Nanobody design against a bacterial pentapeptide repeat-containing protein

Target, a pentapeptide repeat-containing protein: MKKLVLLPFTIVLLTTPVLAYKQADLDKLRATNKCARCDLRGADLSNANLRKAELHEADLSEANLPGADLSQAILYKASLYKANLYRANLKKADLKRANLFNALLRGATLDSADLMNAEFCNTILPSGNPTFKDC

Starting nanobody, numbered sequentially along the chain: QVQLQESGGGLVQAGGSLRLSCAASGTTSGIYVMGWYRQAPGKEREFVATITKDGTTNYADSVKGRFTISRDNAKNTVYLQMNSLKPEDTAVYYCAVVDRGRKGEVYWGQGTQVTVSS

Predicted complex (target, then binder):
Amino acid sequence: MKKLVLLPFTIVLLTTPVLAYKQADLDKLRATNKCARCDLRGADLSNANLRKAELHEADLSEANLPGADLSQAILYKASLYKANLYRANLKKADLKRANLFNALLRGATLDSADLMNAEFCNTILPSGNPTFKDC
Amino acid sequence: QVQLQESGGGLVQAGGSLRLSCAASGTTSGIYVMGWYRQAPGKEREFVATITKDGTTNYADSVKGRFTISRDNAKNTVYLQMNSLKPEDTAVYYCAVVDRGRKGEVYWGQGTQVTVSS
């Protein structure tokens, strides 16, 4: 019997944490390299090959992307709020209007990335220093 | 305007500890980030630690594991507990406060001297 009740610790009843991704969206991304407007919150994409991925307007808040290859990815208006981008490759990525609040970019590469109107607040830059530019 | 009052600096021997405090007053309702920077003689000011209003912390690699940042939102006060101090930590330590807004203006304290003797 699986009548589950009450406590967060007893959840196997299909509830997800606030930052849980949609499995169908993650599957779509893996199958097609395309996931515009997808829910990928908290997804484990460590070391993923996402070169040229179409991710405009995707919600990647709190996603785990250390070491991911996002070179030339389309991330226009994507949320990378609190995303872990440690040592990620973002060369030539389209990050116009992306939300990078609280994102960790230590060691990441942003060469030739388009950052027009991207928003930085408490964002750890590739150097390891924070910026508050858009707070 | 935000006014910042720093305290807790001083002279300490290597291996010792100090606790810095910085209280913000004035127009404080928009404060989002509080933090610490430091500047040694002849060097550029460098990041030490930050903490957001909801408790997210970041540290410079050189202090990670030895320094702990905390804040009391009710008092608009940020603290830096500095343990296992080294002569290389000798610097003027500056409180920094960031208001939430698109301009990202940073307010700085006057600085407090920390001197670590070998």

All structures and binding effects described here are computed predictions, not measurements.

For the R100G+R102H+V106P design, predicted affinity falls sharply relative to the starting nanobody, the first reference. In the binder's CDR3 loop, R100 rests on target F101, R102 grazes target K133, D134 and C135, and V106 grazes target F132. The variant has no reliable pose, so the loss cannot be assigned to either missing arginine or to the proline.

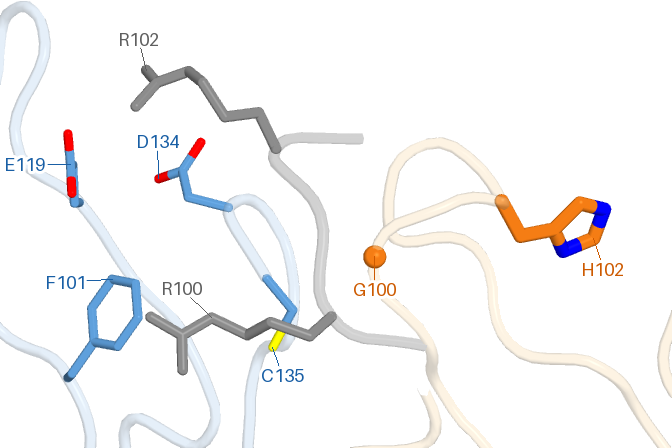
R100G+R102H near target F101, D134 and C135, with old side chains gray, new ones orange and target residues blue. Each close-up shows one of several predicted models, with close polar atoms joined by dashes; only those that persist from model to model count as bonds in the text.

The Y32R+V98F+R102G form is predicted to perform far worse than the reference. Binder Y32 in CDR1 hydrogen-bonds to target N102 and lies against C121, while binder V98 sits on target F132 and C135. The swaps alter both contacts and remove the lightly engaged binder R102 side chain, leaving no dependable placement and no single culprit.

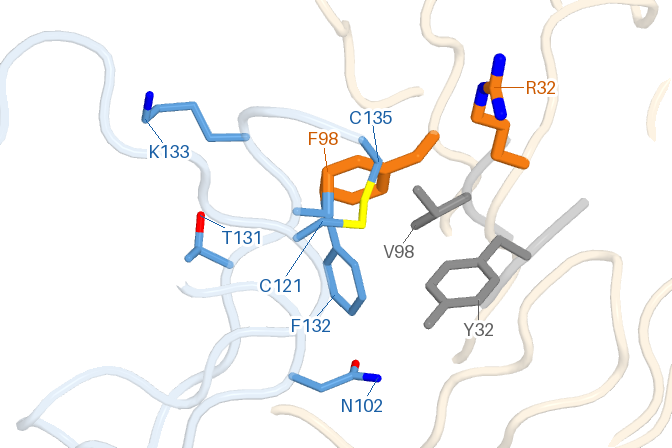
V98F+Y32R with target N102, C121, F132 and C135.

Predicted affinity for D54W goes down steeply. Binder D54 in CDR2 only brushes target Y81, yet replacing this small acid with a large aromatic leaves the complex unresolved. So faint a contact does not explain the loss.

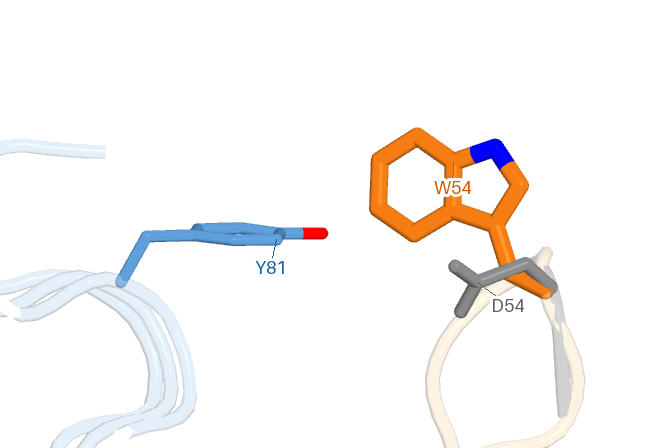
D54W overlaid on the reference pose beside target Y81.

With V33P, the binder is expected to hold the target much less avidly. V33 in CDR1 nestles against target N122 and F132, and the proline variant finds no convincing pose. Proline's ring may distort the backbone or fail to fill the space as branched valine does.

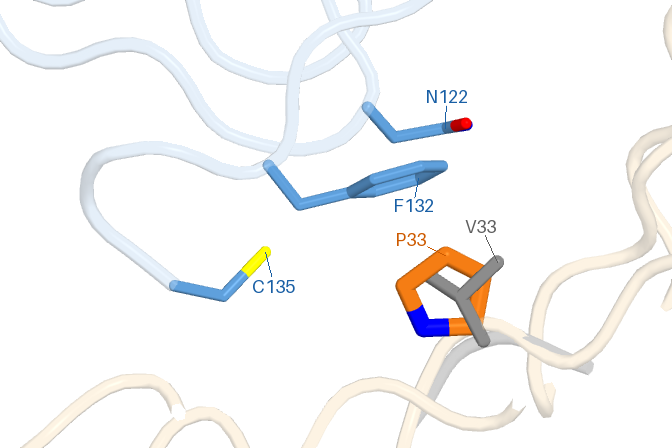
V33P overlaid on the reference pose near target N122 and F132.

For R100Y, computed affinity falls far below the reference. The arginine lies against target F101, and although tyrosine could in principle stack on that ring, no trustworthy pose emerges. Arginine's flexible reach or its charge may matter here.

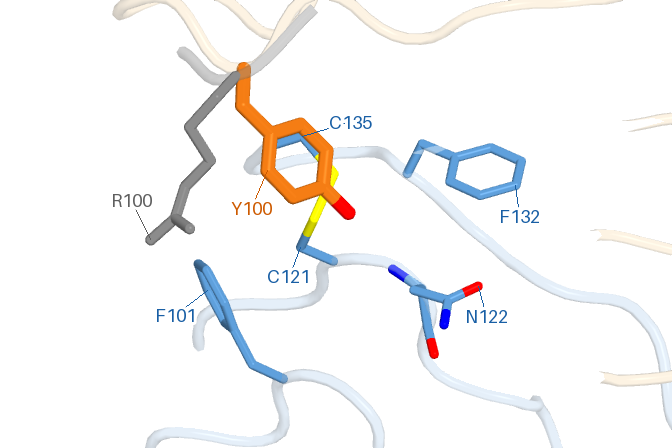
R100Y overlaid on the reference pose near target F101, C121 and C135.

The T56I form performs better in prediction and becomes the reference. Threonine at this CDR2 position hardly reaches target K82, whereas isoleucine packs against both K82 and N102. The larger nonpolar side chain probably covers more of the lysine's hydrocarbon stem. Binder G104 also gains a backbone-to-backbone hydrogen bond with target F132.

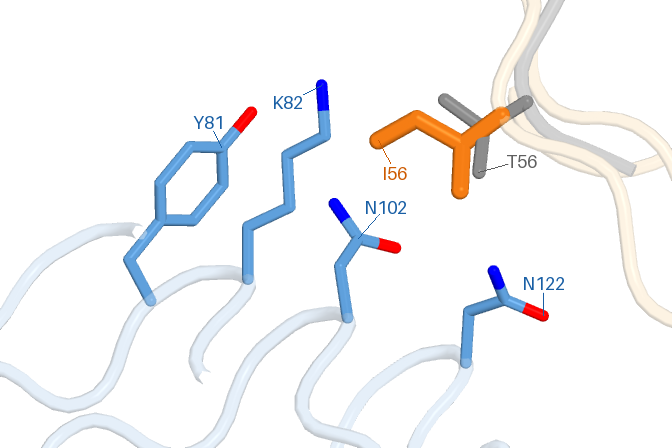
T56I with target Y81, K82 and N102.

Predicted affinity for N58W+D99W+G104D drops a long way. In the reference, binder N58 leans on target I124, binder D99 skims target C135, and binder G104 makes its backbone bond to target F132. The variant cannot be placed with confidence. Either tryptophan's bulk or the loss of glycine's flexibility could be responsible.

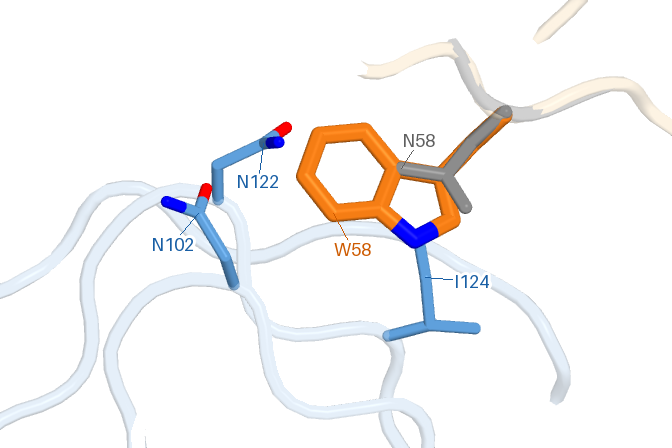
N58W overlaid on the reference pose near target N102, N122 and I124.

With T50I+T52A+V106A, binding is expected to be much weaker. Binder T52 packs against target N122, binder T50 lightly touches target N122 and F132, and binder V106 just reaches that same phenylalanine. Removing the hydroxyls near the target asparagine may be costly, but the swaps come together and yield no reliable pose to check.

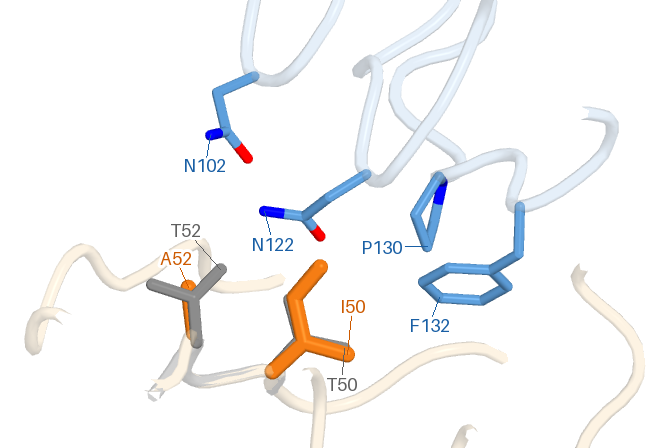
T50I+T52A overlaid on the reference pose near target N122 and F132.

For T52Y, modelled affinity falls heavily. The threonine's contact with target N122 gives way to an uncertain placement of the whole binder, suggesting too little room for an aromatic ring at this CDR2 position.

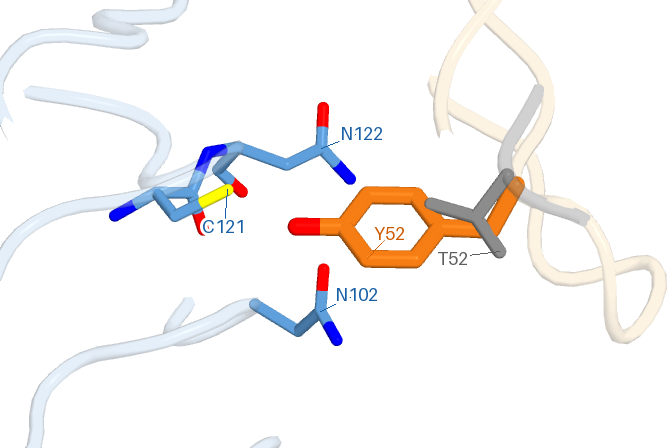
T52Y overlaid on the reference pose near target N102, C121 and N122.

The V98W form is computed to fare far worse than the reference. Valine fits against target F132 and C135, while tryptophan gives no settled pose. Together with the earlier design containing V98F, this suggests that the spot suits a compact hydrophobic group.

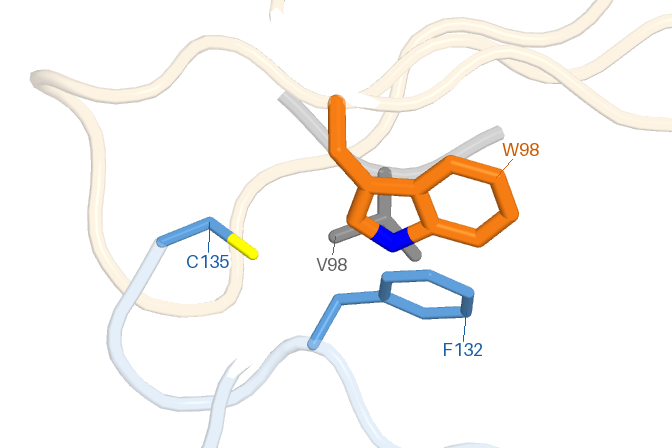
V98W with target F132 and C135.

Predicted affinity for N58Y goes down sharply. The CDR2 asparagine rests on target I124, and the tyrosine variant lacks a credible pose. Its long ring may crowd the site, as tryptophan may have done earlier.

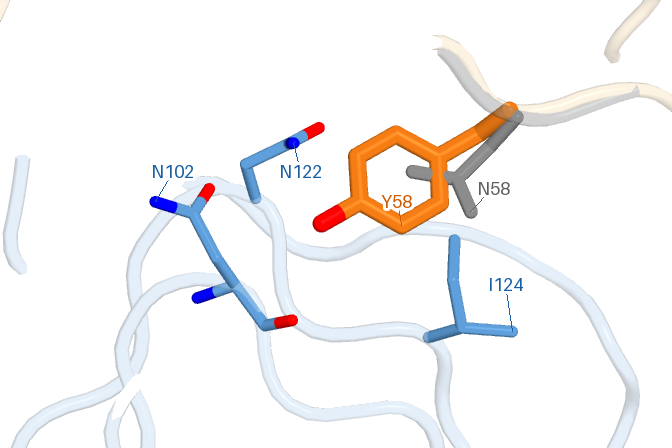
N58Y overlaid on the reference pose near target N102, N122 and I124.

With Y59L, the binder is expected to bind about as before, and the swap is not kept. A backbone hydrogen bond between binder Y59 and target R106 dwindles to a glancing contact with leucine. Neither that bond nor the ring appears essential.

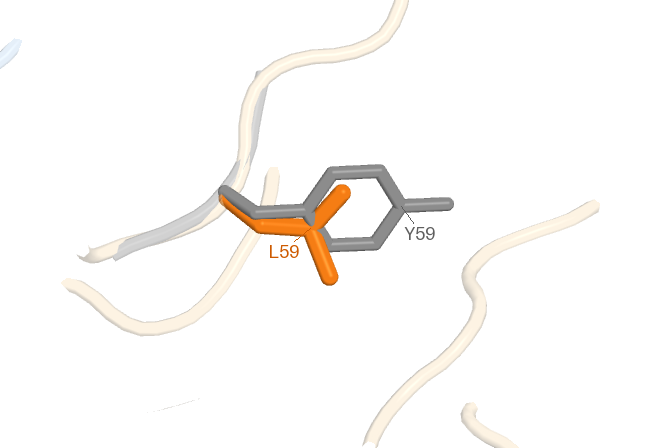
Y59L on the binder, with no target residue near enough to draw.

For N58H, predicted affinity rises, and this design, which retains T56I, becomes the reference. Histidine keeps the contact with target I124, adds packing on target N122, and hydrogen-bonds to the target backbone at N102 and N122. Its small polar ring plausibly fits and bonds where tyrosine and tryptophan cannot. Elsewhere, binder F47 settles on target I124 and binder T50 on target F132. The gain comes despite lost hydrogen bonds from binder Y32 to target N102 and from binder Y59 to target R106.

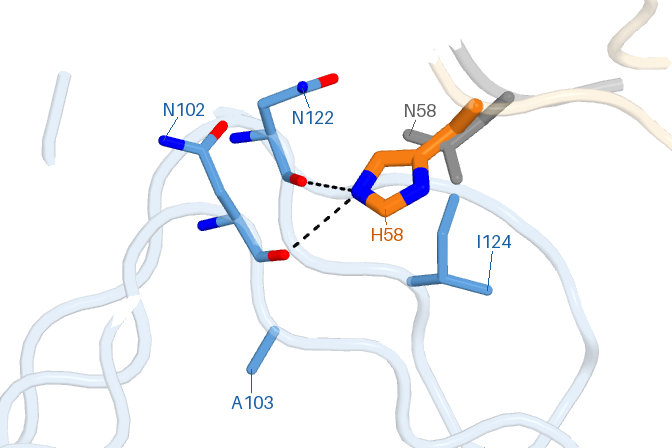
N58H with target N102, A103, N122 and I124.

The T28V+D99R+E105R form is predicted to outperform the reference, and all three swaps carry forward. Binder positions 28 and 105 have no stable target contact before or after, and position 99 only grazes target C135 either way. Binder V106, however, now packs against target F132. Exchanging two acids for arginines may reshape CDR3 or improve the overall electrostatics, but the direct contacts do not explain the gain, and no swap is isolated.

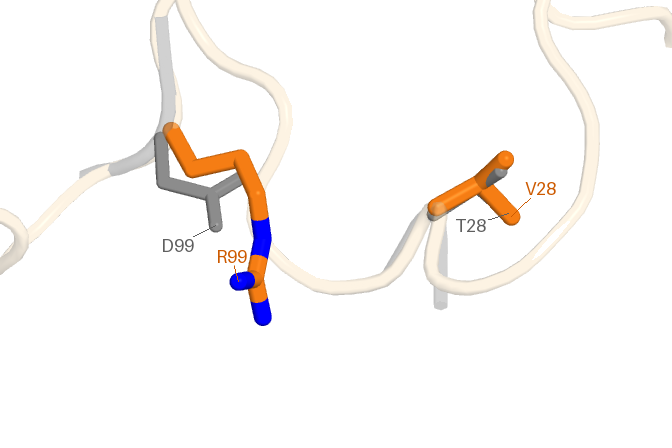
D99R+T28V on the binder, with no target residue near enough to draw.

Predicted affinity for T50S+R100I+G104Y goes down greatly, and the binder adopts a different pose. In the reference, binder T50 hydrogen-bonds to target N122 and rests on F132, while binder R100 now lies against target C135 and bonds to its backbone. In the variant, S50 bonds to target N129 instead, and I100 meets target F120, L125 and K133. Binder position 104 moves from the fringe of target F132 and K133 onto L110 and P126. These new, largely hydrophobic contacts apparently cannot replace the original arrangement.

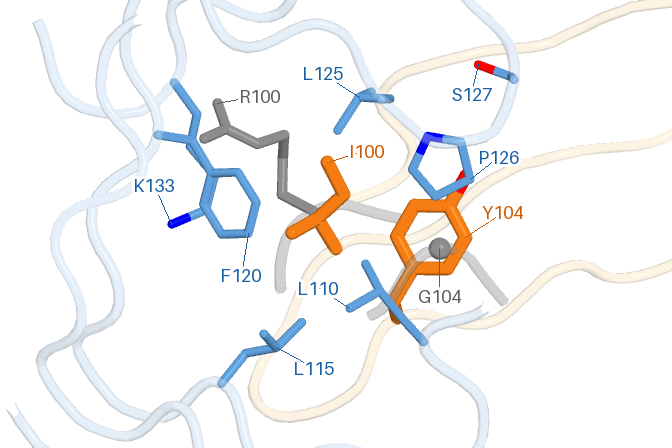
G104Y+R100I, with the old binder overlaid on the new pose, near target L110, F120, L125 and P126.

With T50F+I56T+G101R, the binder is expected to bind far less avidly. F50 spreads over target N122, I124, P130 and F132 but lacks threonine's hydrogen bond. Binder T56 again barely reaches target K82, while binder R101 preserves glycine's backbone bond to target C135. The pose shifts, binder H58 loses its bonds to the target backbone, and binder F47 leaves target I124. Undoing T56I probably contributes, and the phenylalanine may displace its neighbours.

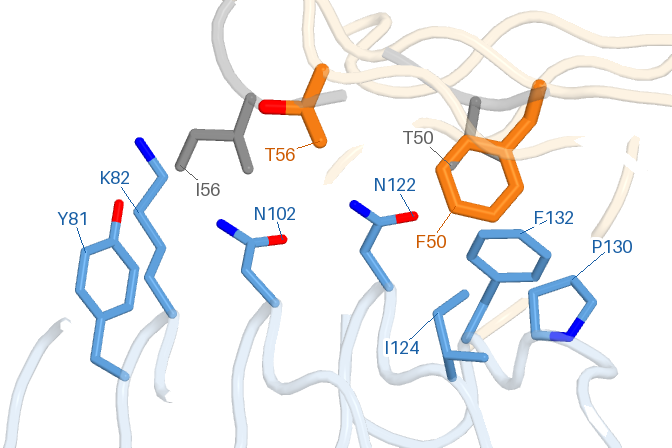
T50F+I56T with target K82, N122, I124, P130 and F132.

For V33L, computed affinity falls far below the reference. Leucine touches target N122 and F132 just as valine does, so the contacts alone do not explain the drop. Since proline also fares badly, valine's particular size and branching seem to matter.

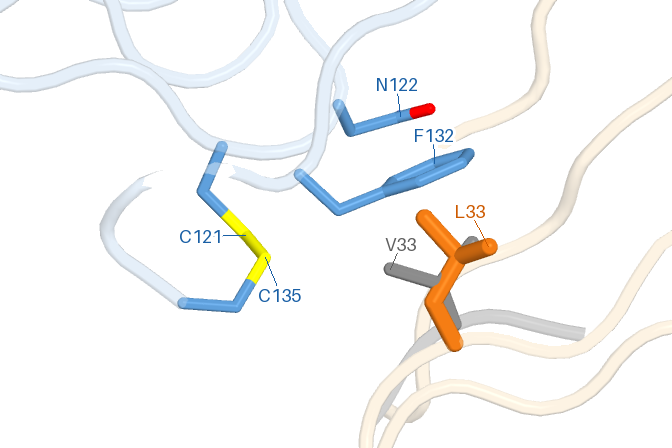
V33L with target C121, N122, F132 and C135.

The best design overall is T28V+T56I+N58H+D99R+E105R. It has a confidently modelled interface and is predicted to bind far better than the starting nanobody.

Its sequence: QVQLQESGGGLVQAGGSLRLSCAASGTVSGIYVMGWYRQAPGKEREFVATITKDGITHYADSVKGRFTISRDNAKNTVYLQMNSLKPEDTAVYYCAVVRRGRKGRVYWGQGTQVTVSS

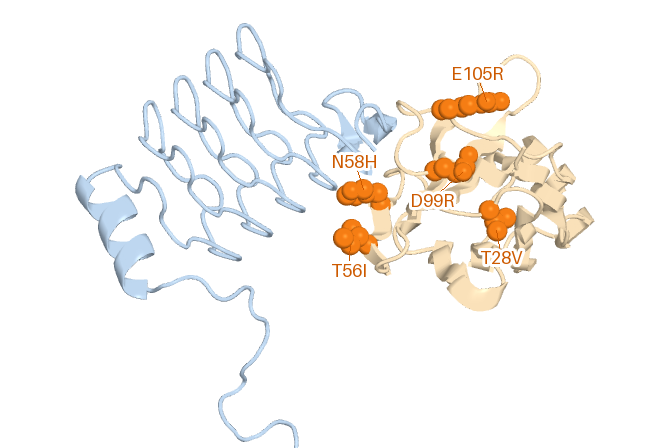
The whole final complex, with the target pale blue, the binder pale orange and side chains that differ from the start as orange spheres.

The predictions favor a binder that covers target N122, I124 and F132 with compact side chains: valines at 33, 98 and 106, threonines at 50 and 52, and a histidine at 58 that bonds to the target backbone. Nonpolar isoleucine at 56 extends the interface onto target K82 and N102. H58 and I56 have the clearest support, since each helps as a single swap, whereas V28, R99 and R105 are supported only as a group.

Around that centre, the favored pose keeps binder R100 and G101 bonded to the backbone of target C135, binder Y32 on target C121, framework F47 on target I124 and P130, and framework D61 in a salt bridge with target R106. The framework positions are untested. The predictions argue against large aromatics at binder positions 52, 54, 58, 98 and 100, and against proline or leucine at 33. Changes at 50 also call for caution, though they appear only in combined swaps.